# Antibody Fv substitutions against a Carboxydothermus UPF0033 protein

The target was a UPF0033 domain-containing protein from Carboxydothermus, possibly a single domain of it.

Target sequence: MKVIKTIDLREYVCPMTYVILQAEIANLNSGDKIAAILAGKNTLADVTKSLKMDGHRVEKIEEEGEEIYKIIITVK

Starting Fv: VH: EVQLVESGGGLVQPGGSLRLSCAASGFTFKEDYIHWVRKAPGKGLEWVARIFPSTGYTRYADSVKGRFTISADTSKNTAYLQMNSLRAEDTAVYYCSREDLSLLLPIAYWGQGTLVTVSS VL: DIQMTQSPSSLSASVGDRVTITCRASQDISNWLAWYQEKPGKAPKLLIYSADRLESGVPSRFSGSRSGTDFTLTISSLQPEDFATYYCQQDLSAPLTFGQGTKVEIK

The site comprised a helical patch (target K41, N42, L44, A45, T48), strand residues E59–G65 and Y69, and loop residues E66 and E67. Binder residues are marked HC (heavy chain) or LC (light chain) and numbered sequentially along each chain. All structures and binding outcomes were in silico predictions of the interface, not measurements.

## CDR-H3 and the target strand

In step 1, HC S102E seemed to diminish predicted affinity. The serine had grazed target K60 and I61, and the glutamate only brushed K52, V58 and I61, probably adding charge without a firm partner.

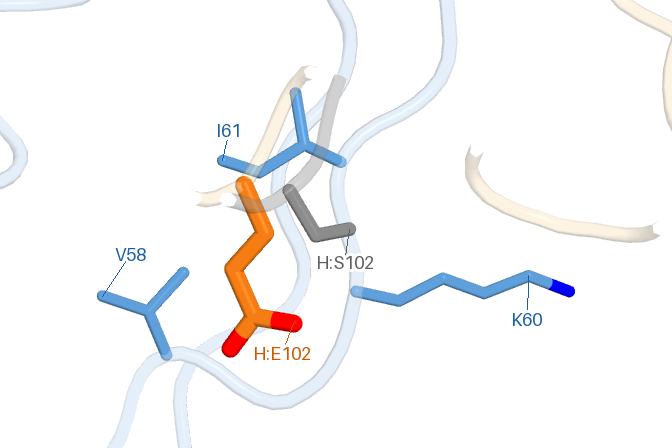
HC S102E with target V58, K60 and I61 (old side chain gray, new orange, target blue). Throughout, dashed lines are the polar contacts of just the one model drawn; the description keeps to bonds found in a majority of the models.

In step 2, HC L101Q appeared in this model to leave the binder far worse at binding. The leucine had rested against target I61, E62 and Y69, whereas the variant could not be placed reliably. This partly hydrophobic surface likely required a nonpolar side chain.

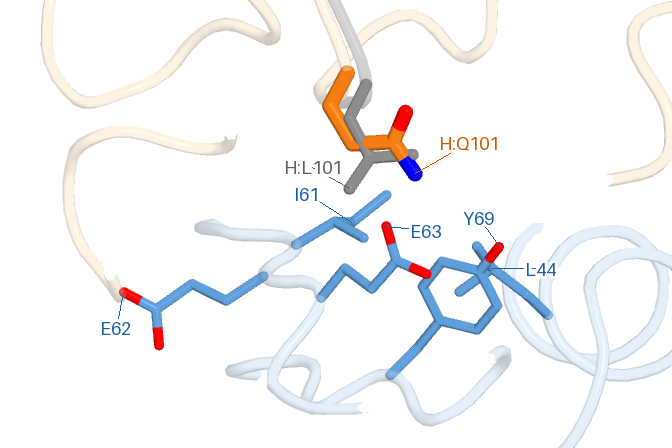
HC L101Q with target I61, E62 and Y69.

With HC S102Q included in step 3, the binder was predicted to outbind the current lead, and replaced it. The glutamine lay against target I61 and hydrogen-bonded to its backbone. It plausibly combined the reach that serine lacked with an amide donor that glutamate lacked.

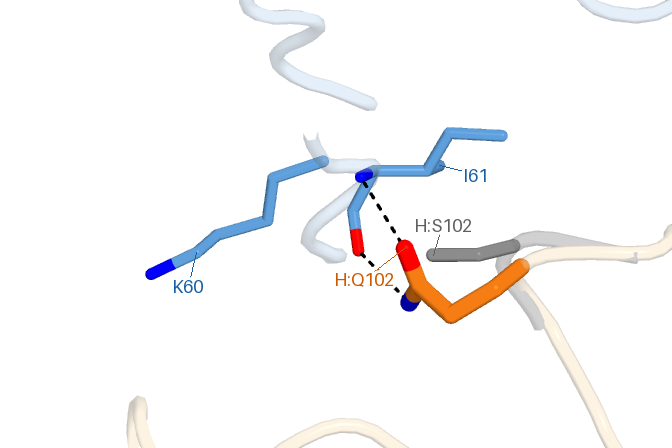
HC S102Q with target K60 and I61.

In step 4, HC D32V, Q102T and L104F together seemed to lower predicted affinity. HC 32 made no lasting contact either way, and HC F104 added target T48 to the leucine's contacts with L44 and A45. The shorter HC T102 lost the backbone hydrogen bond, a possible cause. HC E31 also exchanged its salt bridge to target K60 for packing there and a bond to the I61 backbone.

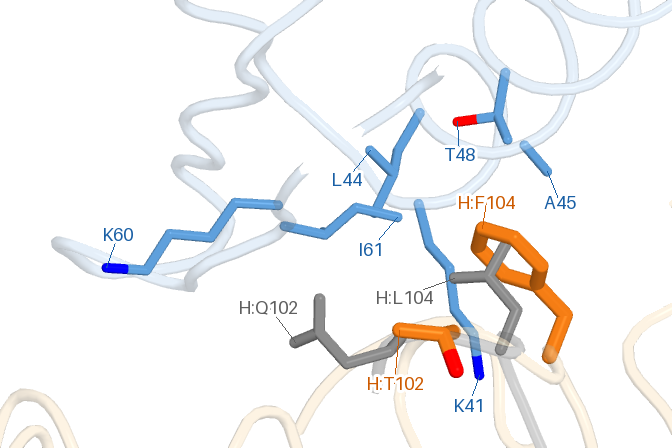
HC L104F and Q102T with target L44, A45, T48 and I61.

## The acidic stretch and its flanks

In step 5, HC F52L, HC R59Y and LC W32F appeared to leave the modelled binder worse at binding. HC L52 touched target E63 as well as E62. HC Y59 hydrogen-bonded to target E63 and the E67 backbone but forfeited the arginine's salt bridge to E66. LC F32, lacking the indole NH, lost the hydrogen bond to target N42. These losses may have outweighed the gains.

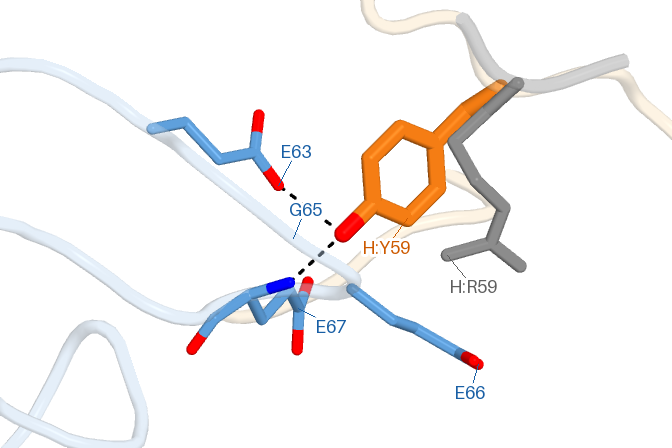
HC R59Y with target E63, E66 and E67.

With HC Y57D, HC L101D and LC S30Y in step 6, the binder was expected to fall far short of the current lead. No dependable binding mode emerged. HC Y57 had covered target E63, G65 and E66, while LC S30 had only skimmed N42. Aspartate likely suited neither this acidic surface nor the nonpolar seat of HC L101.

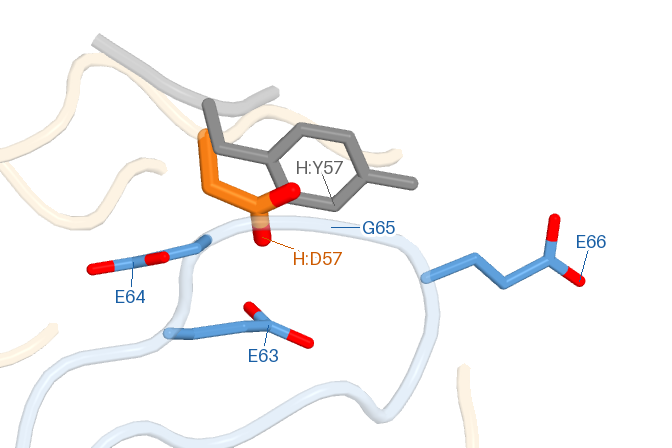
HC Y57D, overlaid on the earlier pose, with target E63–E66.

In step 7, HC Y33Q, LC D91N and LC L92F seemed to diminish predicted affinity sharply. HC Q33 lost the tyrosine's packing and hydrogen bond with target E63. LC N91 still hydrogen-bonded to target K41 but offered it no opposite charge, and LC 92 remained peripheral. The lost ring was a plausible but untested cause.

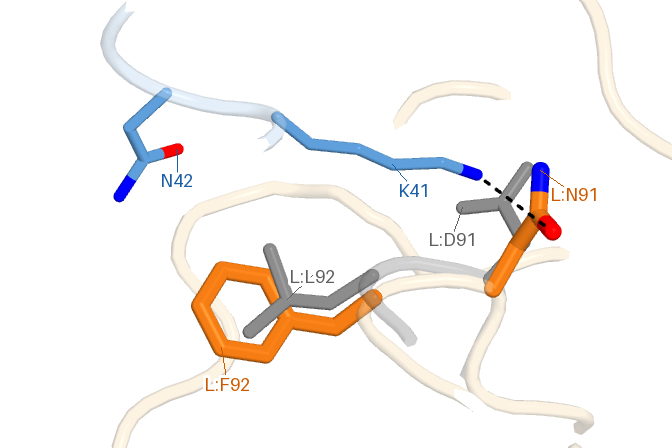
LC L92F and D91N with target K41 and N42.

In step 8, HC L101I, HC Q102S and LC S93N appeared to make the binder worse in this model. HC I101 kept its contacts with target I61 and Y69, as LC N93 did with E67, while salt bridges shifted elsewhere. HC S102 surrendered the I61 backbone bond, which step 3 suggested was the likeliest cost.

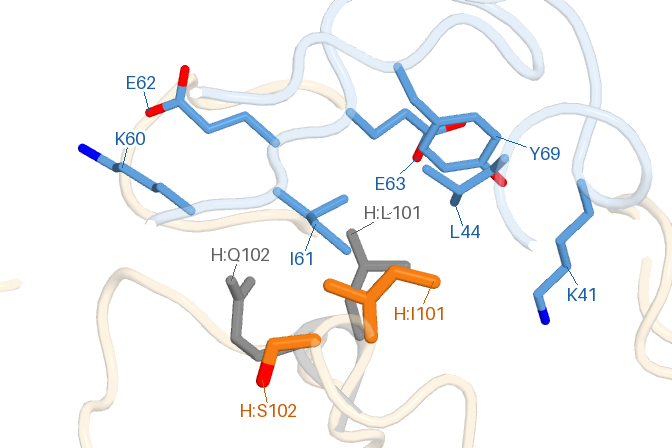
HC L101I and Q102S with target K60, I61 and Y69.

With HC R50Y, F52L and S54G in step 9, the binder was predicted to underperform the current lead badly. The model found no convincing placement. HC R50 had formed a salt bridge with target E63, while HC F52 and, marginally, S54 had touched E62. Removing a positive charge from this acidic stretch may have mattered most.

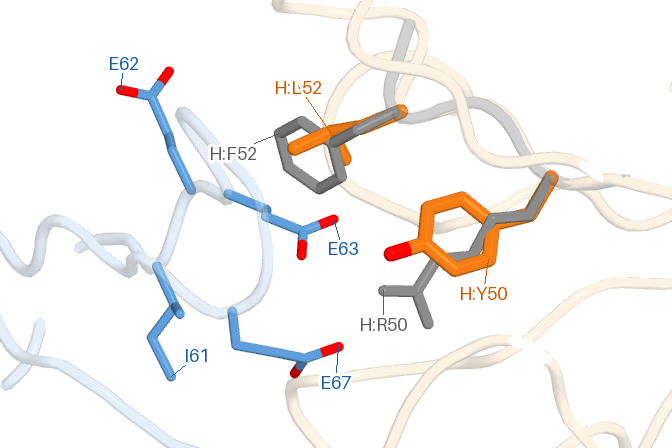
HC F52L and R50Y, overlaid on the earlier pose, with target E62 and E63.

In step 10, HC E31D, HC F52L and LC S93R seemed to enhance predicted affinity, and all were carried forward. HC D31 kept the salt bridge to target K60, although HC K30 now sat near that like charge. HC L52 contacted target E62 and E63, and LC R93 gained a salt bridge to E67. Their contributions could not be separated.

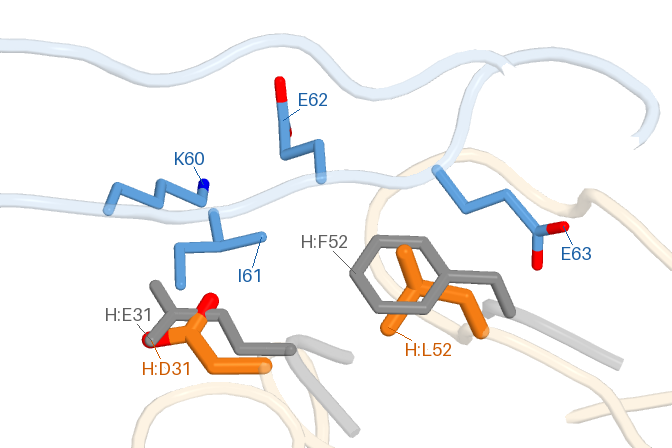
HC F52L and E31D with target K60, E62 and E63.

In step 11, HC L52Q, HC Y57F and LC N31F appeared to leave the modelled binder better at binding, and it became the current lead. HC Q52 replaced packing with hydrogen bonds to the target I61 and E63 backbone, which may have driven the gain. HC F57 still covered target E63 and G65 but lost the tyrosine's bond to the E66 backbone. LC 31 had no persistent contact before or after, and LC R93 lost its salt bridge.

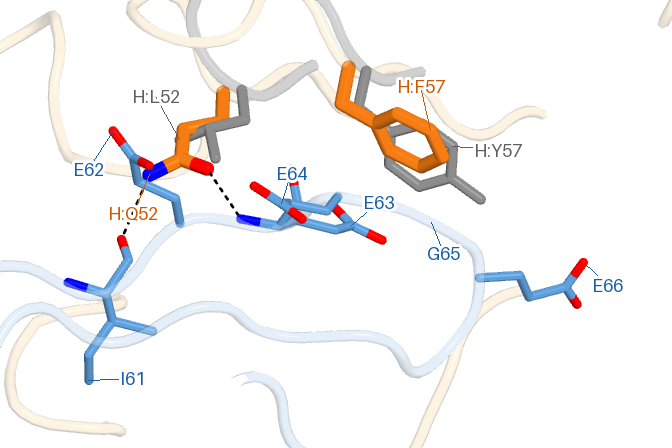
HC Y57F and L52Q with target I61, E63, G65 and E66.

## The rim at CDR-H2, CDR-L1 and CDR-L3

With HC T55Y, LC S30K and LC R93N in step 12, the binder was expected to trail the current lead by a wide margin. It bound in a different orientation: HC 55 moved from target E62 to D8 and I37, LC 30 from N42 to the E59 backbone, and LC 93 away from E67. The original site may not have accommodated a larger side chain at HC 55 or LC 30.

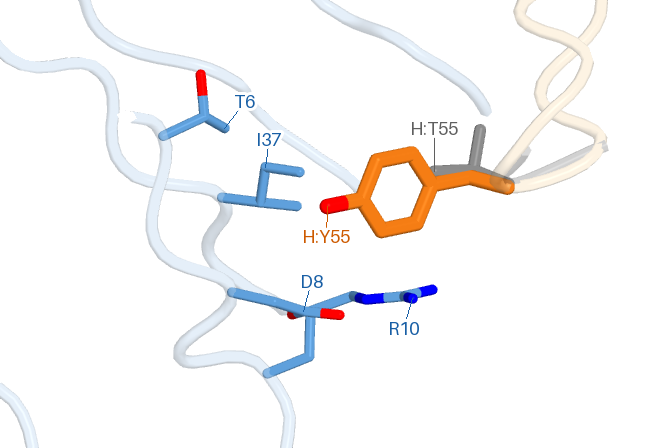
HC T55Y with target D8 and I37, the old binder overlaid on the new pose.

In step 13, LC R93H seemed to leave predicted affinity intact, and the current lead was kept. A hydrogen bond to target E67 replaced the arginine's packing, apparently an even exchange.

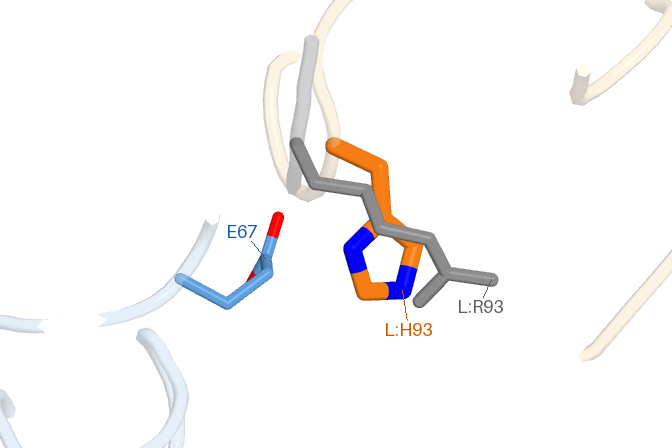
LC R93H with target E67.

In step 14, HC T55D, LC S30G and LC R93N appeared to leave the binder much worse in this model. The complex could not be modelled with confidence. HC T55 had rested on target E62, so an aspartate there may have been repelled.

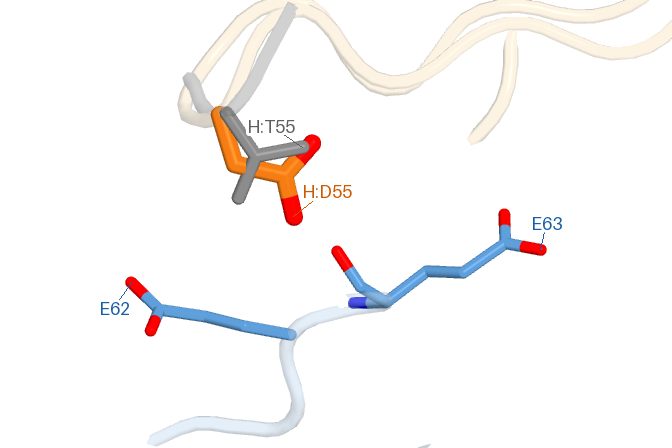
HC T55D, overlaid on the earlier pose, with target E62 and E63.

With LC R93N alone in step 15, the binder was predicted to track the current lead closely, and did not replace it. The asparagine still lay against target E67, which gained a salt bridge from HC R59. This tolerance implicated HC 55 or LC 30 in steps 12 and 14.

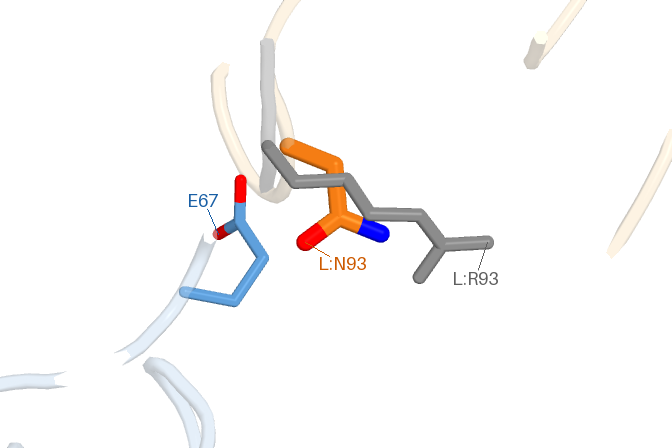
LC R93N with target E67.

## The complete interface

The best design, from step 11, carried HC E31D, F52Q, Y57F and S102Q with LC N31F and S93R. It had a confidently modelled interface and was predicted to bind far better than the starting Fv.

Final Fv: VH: EVQLVESGGGLVQPGGSLRLSCAASGFTFKDDYIHWVRKAPGKGLEWVARIQPSTGFTRYADSVKGRFTISADTSKNTAYLQMNSLRAEDTAVYYCSREDLQLLLPIAYWGQGTLVTVSS VL: DIQMTQSPSSLSASVGDRVTITCRASQDISFWLAWYQEKPGKAPKLLIYSADRLESGVPSRFSGSRSGTDFTLTISSLQPEDFATYYCQQDLRAPLTFGQGTKVEIK

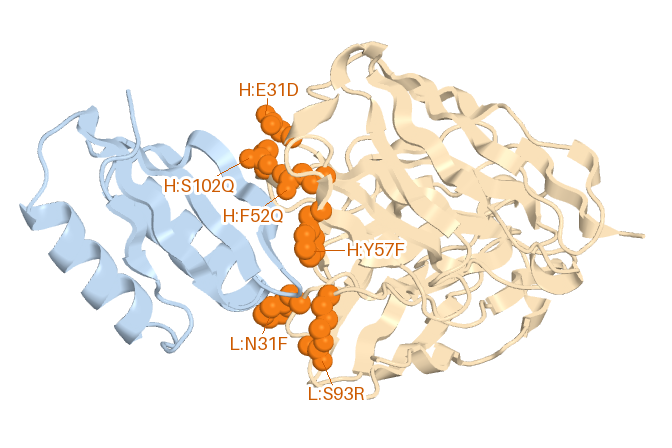
The final complex, target pale blue and binder pale orange, with side chains differing from the start as orange spheres.

The predictions favored nonpolar packing from HC L101 on target I61 and glutamine at HC 102 bonding to that residue's backbone, both supported by single substitutions. Combined substitutions suggested a second backbone-binding glutamine at HC 52, HC R50 and Y33 on target E63, an aromatic ring at HC 57, and an acid at HC 31 facing target K60. The favored design also retained HC E99 and LC D91 at target K41, with LC W32 and HC L104 against the helix. LC 93 accepted arginine, histidine or asparagine. The predictions disfavored glutamine at HC 101, glutamate or short side chains at HC 102 and, less certainly, bulk at HC 55 or new acids facing target E62–E66.